Side-chain edits in a minibinder against an Escherichia coli beta family protein

The target is a beta family protein from Escherichia coli, possibly just one domain of it. Its binding site lies near the start of the chain, where helices, a short strand and loops present a mix of nonpolar, polar and charged side chains.

Target sequence: MKKFNYFPIMKTRDAELKAMSKLSSGVFDHIRPIYELTKSRKAKIAPDGDIHRRMLTIKDIQGERPFILDLTSNEKYINDQIRQLVDEKDGYYEWRYFINLYNHLNIIPMIH

Starting binder, 67 residues: QEFDFSFLEEGGLSSSATPLYLEALDLSRDKSLDEVKRAVREFAAEYDEEFAEAAEEVVERLRFPSQ

The two are predicted to dock like this:
């Protein structure tokens, strides 16, 4: 029986994700990360950032490992995509759609 | 070699420092304290001042028992 002792909370900026990408399986056996999704760095193709780029990186890090997914409340790292996902309309329809889009990942969605 | 996650439980690290501390614990399995401190600082230097400060937060808290 695997027991997770820690639920480290982190934003999904380039530095945090890079550090997590270096971790061995031995560390991952003891943690269940909580990722507070942020916008990606601005680029020509994504001038206001793109949260899907962060999701792809999280997929590469976590593989088949479950993780908890939340959204940042820090205005510095929010874009229109994140504002759409926190919208309460129709029982958080956009958030539920987003999670279903990534149903191939073992996401434990944070309840809003 | 047991990992010390106590700082994560007590909320003693900033969210920026948390993944750096996990990486430092991972490196400590086969690197000296000085080597781990250098690696953490060099990693953070590639980013911004917030992460440089987070690296110092980690370095100040790293303790490897002497045997």
């Amino acid at each position: 029986m695997k027991k997770f002792n820690y639920f480290p909370i982190m934003k999904t900026r380039d530095a945090e994700l890079k550090a997590m990408s270096k971790l061995s399986s031995g560390v991952f056996d003891h943690i269940r990360p909580i990722y507070e999704l942020t916008k990606s760095r601005k680029a020509k193709i994504a001038p206001d950032g793109d949260i899907h780029r962060r999701m792809l990186t999280i997929k590469d890090i976590q593989g088949e490992r479950p993780f908890i997914l939340d959204l940042t409340s820090n205005e510095k790292y929010i874009n229109d995509q994140i504002r759409q996902l926190v919208d309460e309309k129709d029982g958080y329809y956009e958030w539920r759609y987003f999670i279903n889009l990534y149903n191939h990942l073992n996401i434990i969605p944070m309840i809003h | 070699q047991e990992f010390d996650f106590s700082f994560l439980e007590e909320g003693g690290l900033s969210s920026s420092a948390t993944p750096l501390y996990l990486e430092a614990l991972d490196l400590s399995r086969d690197k000296s304290l000085d080597e781990v401190k250098r690696a953490v600082r060099e990693f953070a230097a590639e980013y911004d001042e917030e992460f440089a400060e987070a690296a110092e937060e980690v370095v100040e808290r790293l303790r490897f028992p002497s045997q």

All structures and binding effects described here are computed, and none is measured. Each step applies its edits, always to the binder, on top of the running best, which is initially the starting design.

Step 1. What does Arg29Pro, in the binder's second helix, do?

Result: It is expected to hurt. The arginine only grazes target Ser24, and proline makes no lasting contact. With so little contact at stake, the likelier cause is the helix itself, since proline cannot donate a backbone hydrogen bond.

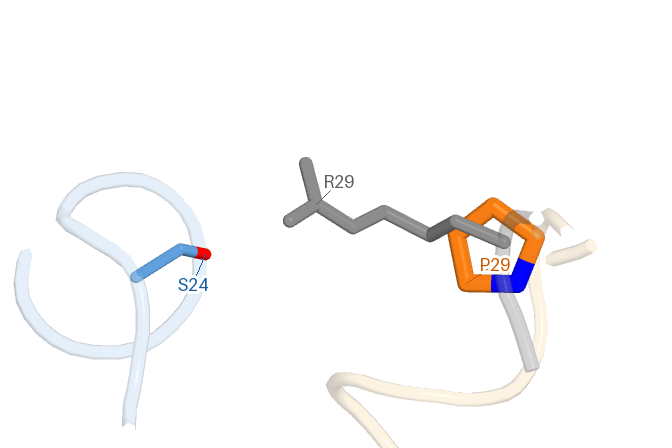
Arg29Pro near target Ser24, with the old side chain in gray, the new one in orange and target residues in blue. In every panel, a dashed line is a polar contact in that particular model; the text goes by what most predictions agree on, which may be fewer bonds.

Step 2. How does Tyr47Ile, in the third helix, fare?

Result: Predicted binding is reduced. Tyrosine rests against target Asp14 and Ala15, whereas isoleucine meets target Lys18 and Ala19 and forms a backbone hydrogen bond to that lysine. The binder shifts, and its Pro19 leaves target Glu16 and Met20, so the cost may lie in the repositioning.

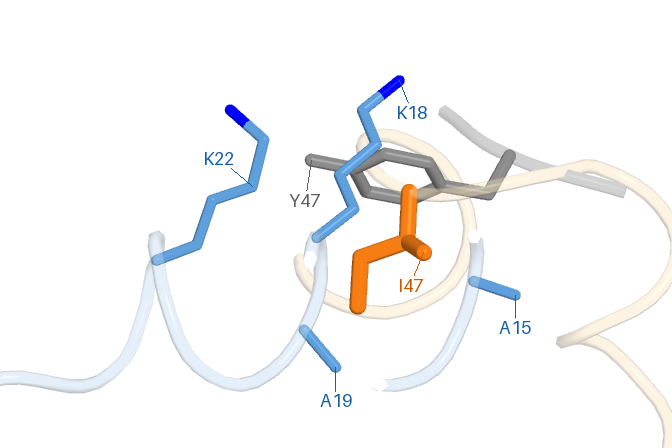
Tyr47Ile with target Ala15, Lys18, Ala19 and Lys22, the old binder overlaid on the new pose.

Step 3. What follows from Asp26Tyr in the second helix?

Result: Predicted affinity decreases. Aspartate hydrogen-bonds to both the side chain and backbone of target Ser24. Tyrosine lies against target Ser24, Gly26 and Val27 without those bonds, and the binder moves. A bulky ring seems a poor substitute for a compact hydrogen-bond acceptor.

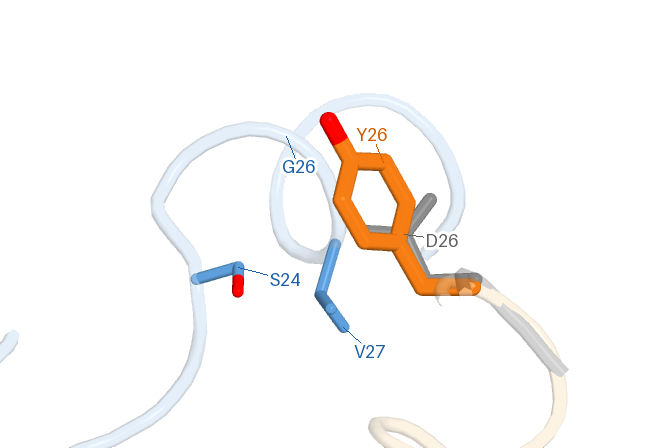
Asp26Tyr with target Ser24, Gly26 and Val27, the old binder overlaid on the new pose.

Step 4. What about Pro19Tyr, in the same helix?

Result: It is predicted to destabilize the complex severely. Proline nestles against target Met10, Glu16 and Met20, while the tyrosine variant cannot be placed reliably on the target. The space is probably too tight for a large ring.

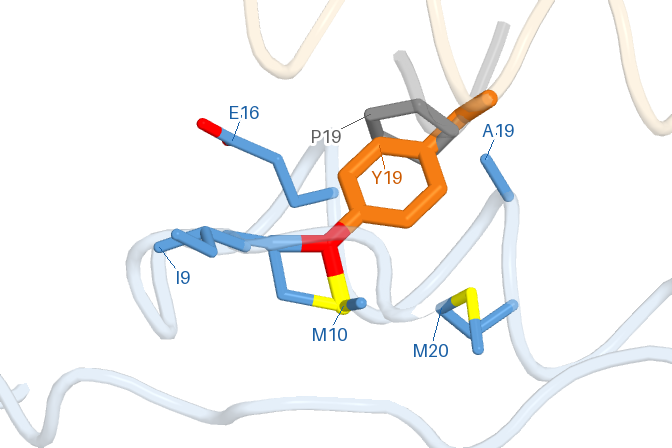
Pro19Tyr among target Met10, Glu16, Ala19 and Met20.

Step 5. How does Glu23Ile, one turn further along, affect binding?

Result: It is expected to enhance affinity, and this design becomes the running best. Glutamate lies against target Lys22, while isoleucine reaches target Ala19 and Leu23. Covering these nonpolar residues with a nonpolar side chain plausibly explains the gain. Binder Ser15 also acquires hydrogen bonds to target Glu16 and the backbone of target Lys11.

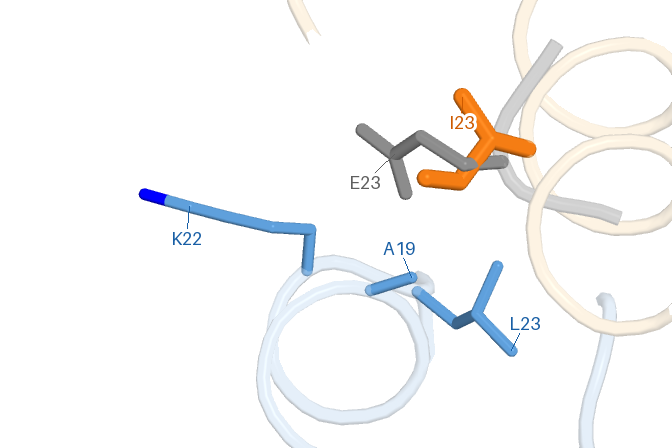
Glu23Ile beside target Ala19, Lys22 and Leu23.

Step 6. What happens with Asp26Val/Arg29Leu/Phe43Thr, across the second and third helices?

Result: Predicted binding is greatly reduced, and no dependable bound arrangement emerges. In the running best, binder Asp26 and Arg29 hydrogen-bond to target Ser24, and binder Phe43 covers target Lys18, Ala19 and Lys22. Valine and leucine side chains cannot make such bonds, though the blame cannot be assigned to one edit.

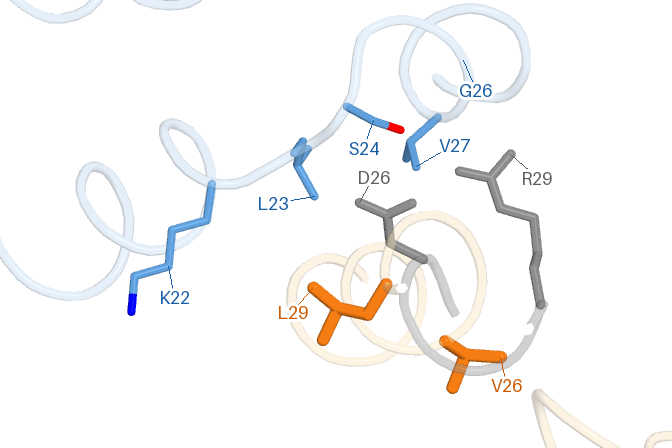
Asp26Val/Arg29Leu near target Leu23, Ser24 and Val27.

Step 7. How does Pro19Ala/Phe43Ile/Ala45Lys, in those same helices, compare?

Result: Predicted binding is essentially unchanged, and the edits are not kept. Alanine retains only target Met10 among the proline's partners, isoleucine gives up the phenylalanine's contacts, and position 45 has no steady partner either way. New packing by binder Ser15 and Thr18 may compensate.

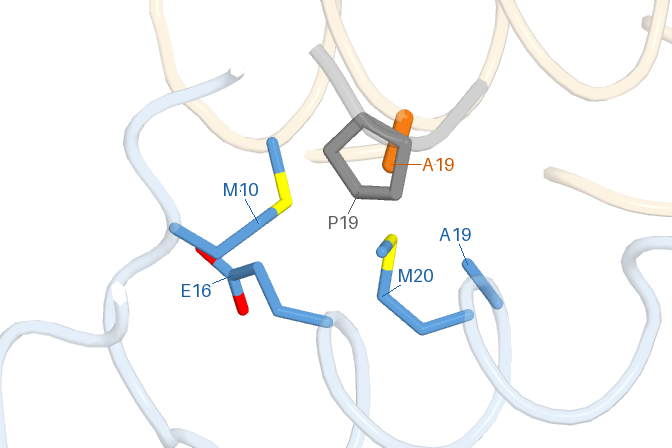
Pro19Ala with target Met10, Glu16, Ala19 and Met20.

Step 8. What is the effect of Leu22Lys, in the second helix?

Result: It is expected to hurt badly. Leucine sits in a hydrophobic patch formed by target Tyr6, Pro8, Met20, Leu23, Val27 and Ile31. The lysine variant has no reliable placement, presumably because burying a charge there is costly.

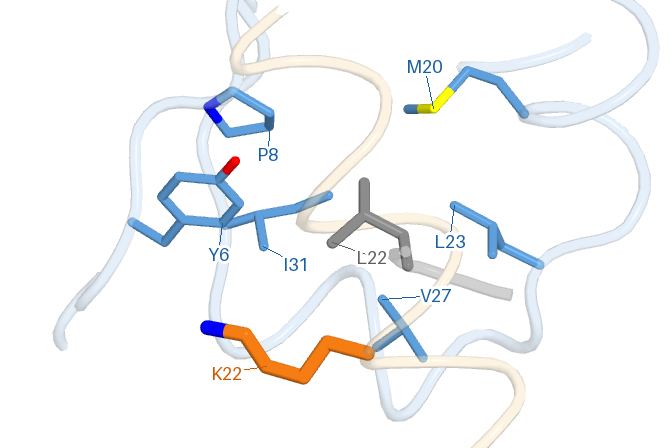
Leu22Lys overlaid on the earlier pose, with target Tyr6, Pro8, Leu23 and Val27.

Step 9. What comes of Ala17Glu/Thr18Ile/Tyr47Ile, in the second and third helices?

Result: Predicted affinity increases, and all three edits enter the running best. Position 17 still has no steady partner, position 18 still meets target Pro8, and position 47 still meets target Ala15 and Lys18, so the contacts do not explain the gain. Isoleucine may suit the nonpolar proline better than threonine does, but no edit is isolated here. Tyr47Ile alone is expected to hurt the starting design, so either its context matters or its companions outweigh it.

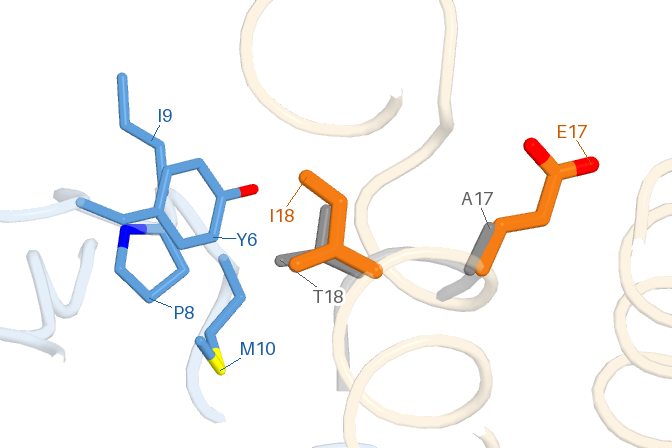
Ala17Glu/Thr18Ile near target Tyr6, Pro8, Ile9 and Met10.

Step 10. How does Asp26Gly/Arg29Glu/Phe51Tyr, in the second and fourth helices, turn out?

Result: The combination is predicted to destabilize the complex strongly. Binder positions 26 and 29 lose their hydrogen bonds to target Ser24. The tyrosine keeps contact with target Ala15 and trades target Ala19 for Glu16, bonding to its backbone. The lost serine bonds are a plausible cause, although the edits are not separated.

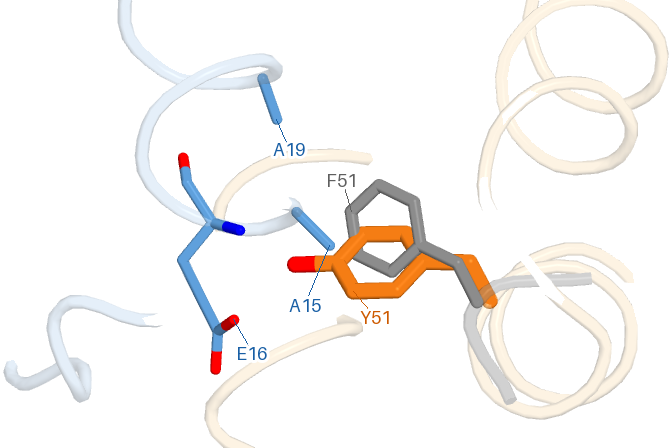
Phe51Tyr beside target Ala15, Glu16 and Ala19.

Step 11. What does Leu25Ala do in the second helix?

Result: It is expected to reduce affinity. Neither side chain steadily touches the target, yet binder Pro19 loses target Met20 and binder Leu22 loses target Tyr6. The leucine at position 25 may help hold the binding helix in place.

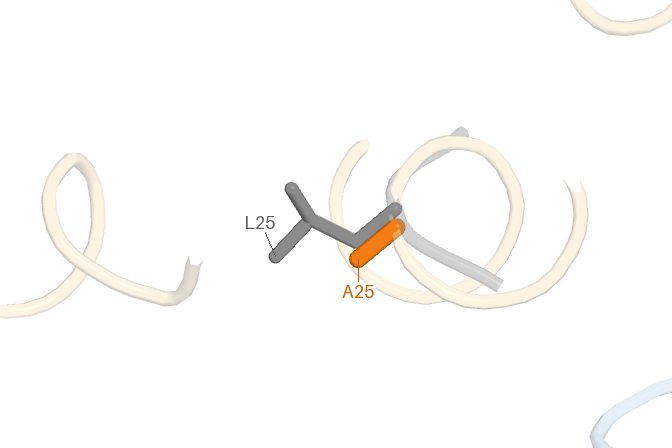
Leu25Ala, with no target residue near enough to draw.

Step 12. What about Leu22Glu?

Result: Predicted affinity decreases sharply. Leucine contacts target Tyr6, Pro8 and Leu23 in the running best, and with glutamate the bound arrangement becomes uncertain. Together with the lysine variant, this suggests that the patch rejects charge of either sign.

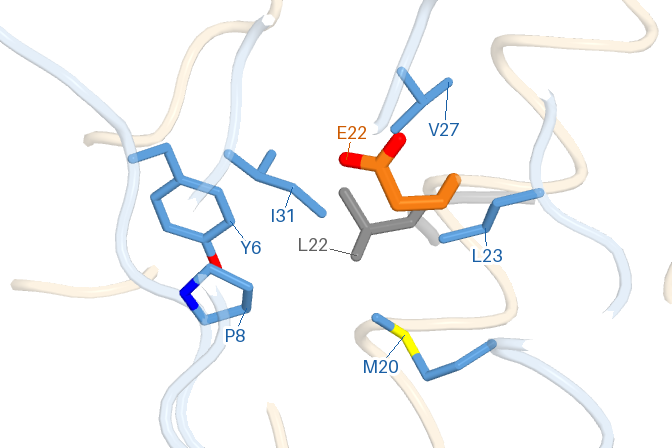
Leu22Glu overlaid on the earlier pose, with target Tyr6, Pro8, Leu23 and Val27.

Step 13. How does Asp26His fare?

Result: Predicted binding is much reduced. Aspartate bonds to target Ser24 and leans on target Val27, whereas the histidine variant finds no convincing fit. Histidine can form hydrogen bonds, so the aspartate's size, geometry or charge probably matters too.

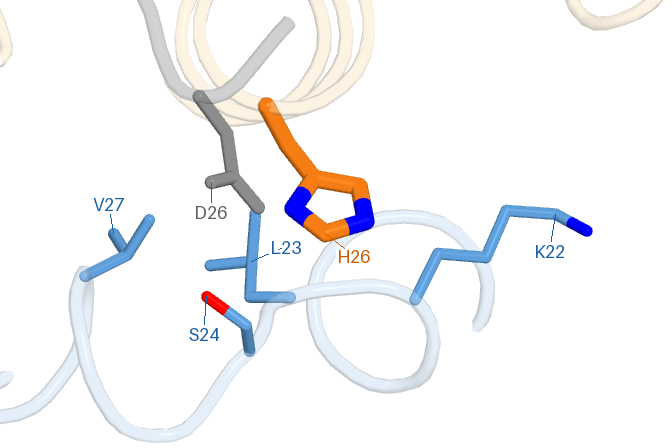
Asp26His near target Lys22, Leu23, Ser24 and Val27.

Step 14. What follows from Leu8Tyr, in the first helix?

Result: The edit is expected to hurt. Both side chains rest on target Tyr6, so the contacts offer no clear explanation.

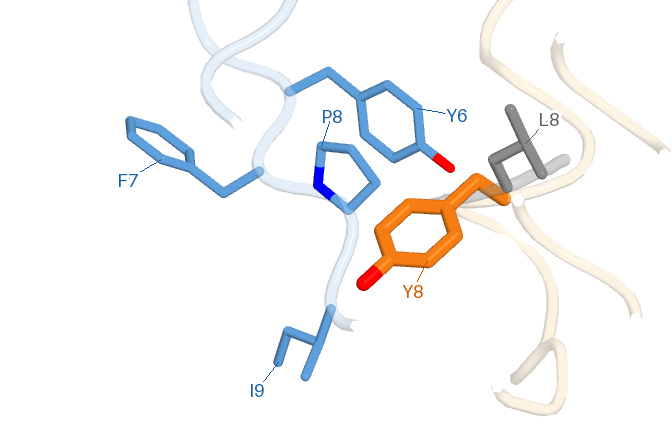
Leu8Tyr alongside target Tyr6, Phe7, Pro8 and Ile9.

Step 15. What happens with Phe3Ile, in the binder's opening loop?

Result: A large decrease in affinity is predicted. Phenylalanine spans target Gly26, Val27 and His30, but isoleucine reaches only the valine. A broad, flat ring appears to cover this surface in a way that a shorter, branched side chain cannot.

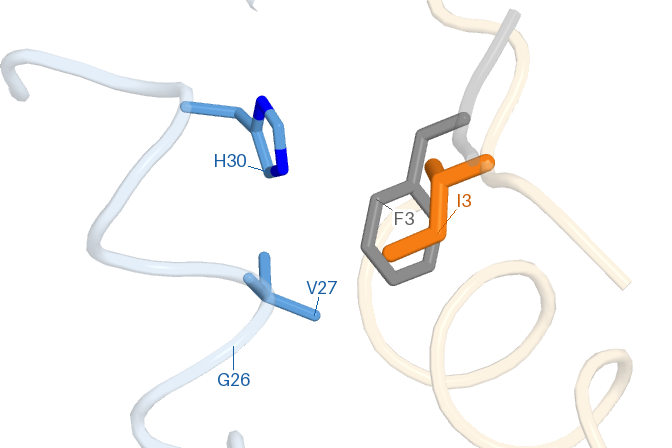
Phe3Ile with target Gly26, Val27 and His30.

Step 16. How does Ser15Trp, in the loop before the second helix, compare?

Result: It is predicted to destabilize the complex. Serine's hydrogen bonds to target Glu16 and the target Lys11 backbone give way to simple packing against that lysine. Binder Pro19 also loses target Ala19 and Met20, suggesting that the large ring disturbs the neighboring fit.

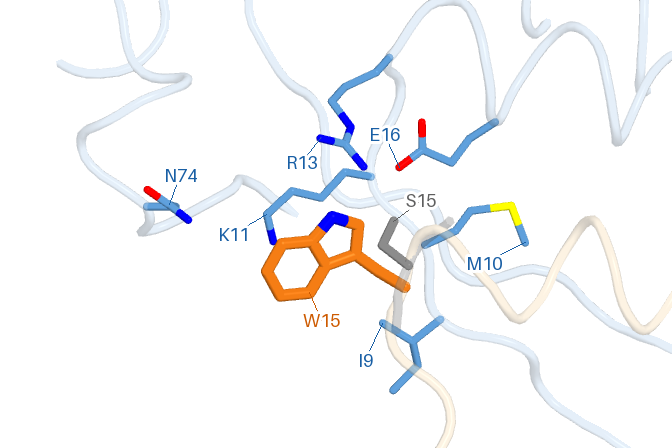
Ser15Trp near target Met10, Lys11, Arg13 and Glu16.

Step 17. What is the effect of Gln1Asn/Ser15Met/Ile23Val?

Result: Predicted binding is about the same, and the running best stands. At the binder's tip, asparagine settles against target His30, which glutamine only brushes. Valine keeps the isoleucine's contacts with target Ala19, Lys22 and Leu23. Methionine exchanges the serine's hydrogen bonds for packing against target Ile9, Met10 and Glu36, so gains and losses may cancel.

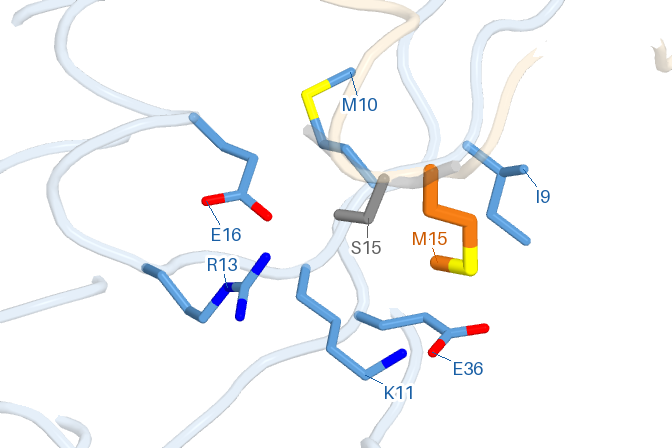
Ser15Met among target Ile9, Met10, Lys11, Glu16 and Glu36.

Step 18. What comes of Leu22Phe?

Result: It is expected to reduce affinity greatly. The ring keeps target Pro8 and Leu23 and adds target Val27 and Ile31, but loses target Tyr6. Meanwhile, binder Ile18 parts from target Pro8, and binder Ile23 from target Leu23. The patch seems to select for shape as well as hydrophobicity.

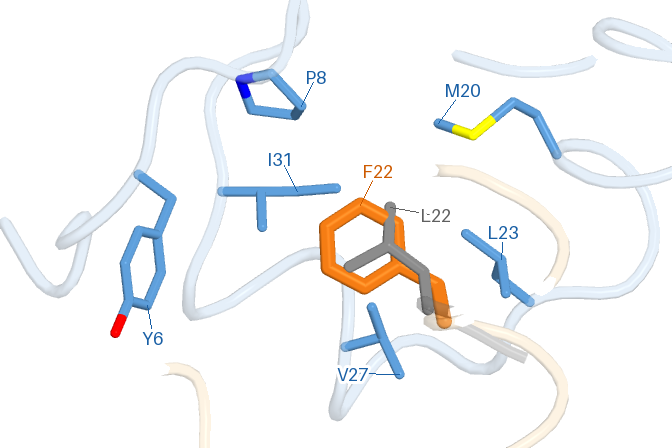
Leu22Phe with target Tyr6, Pro8, Leu23, Val27 and Ile31.

Step 19. What does Ser16Asp do at the start of the second helix?

Result: Predicted binding is improved, and the edit is kept. Serine hydrogen-bonds to target Arg13, whereas aspartate only skims target Arg13 and Glu16, and binder Glu50 loses its salt bridge to that arginine. These contacts do not account for the gain. Aspartate often stabilizes the beginning of a helix, which is one possible reason.

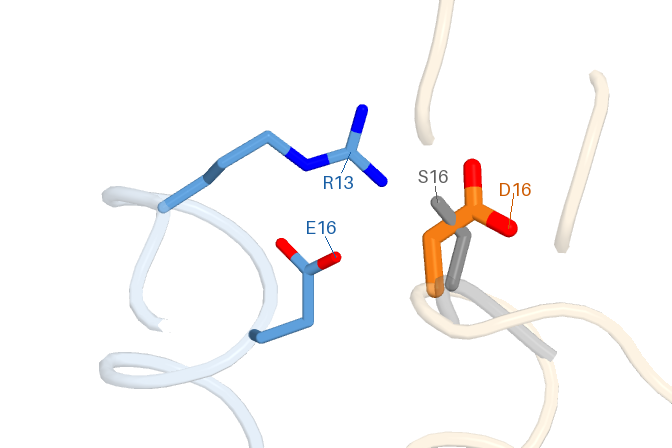
Ser16Asp beside target Arg13 and Glu16.

The overall best design carries Ser16Asp/Ala17Glu/Thr18Ile/Glu23Ile/Tyr47Ile, and its predicted binding is far better than that of the start.

Final binder sequence: QEFDFSFLEEGGLSSDEIPLYLIALDLSRDKSLDEVKRAVREFAAEIDEEFAEAAEEVVERLRFPSQ

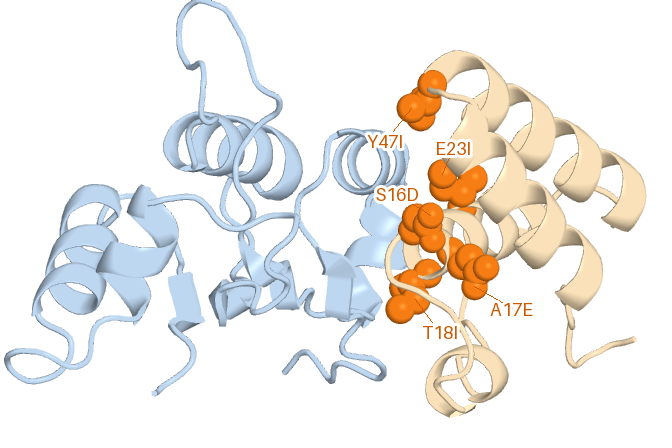
The whole final complex, with the target in pale blue, the binder in pale orange and side chains that differ from the start as orange spheres.

The predictions favor an interface built around the binder's second helix. They call for leucine at position 22 against target Tyr6, Pro8 and Leu23, and aspartate at 26 to hydrogen-bond with target Ser24, supported by binder Arg29. Position 23 suits a branched nonpolar residue such as isoleucine, and position 19 a compact one. Acidic residues at 16 and 17 and isoleucines at 18 and 47 are also favored, though the last three have support only as a group.

Around this helix, the predictions favor keeping binder Phe3 across target Gly26, Val27 and His30, binder Leu8 on target Tyr6, and binder Leu25 as a likely structural support. Binder position 15 takes serine, or methionine alongside other edits. The changes to avoid are charge or phenylalanine at 22, loss of the aspartate at 26, large rings at 15 or 19, tyrosine at 8, isoleucine at 3 and proline at 29.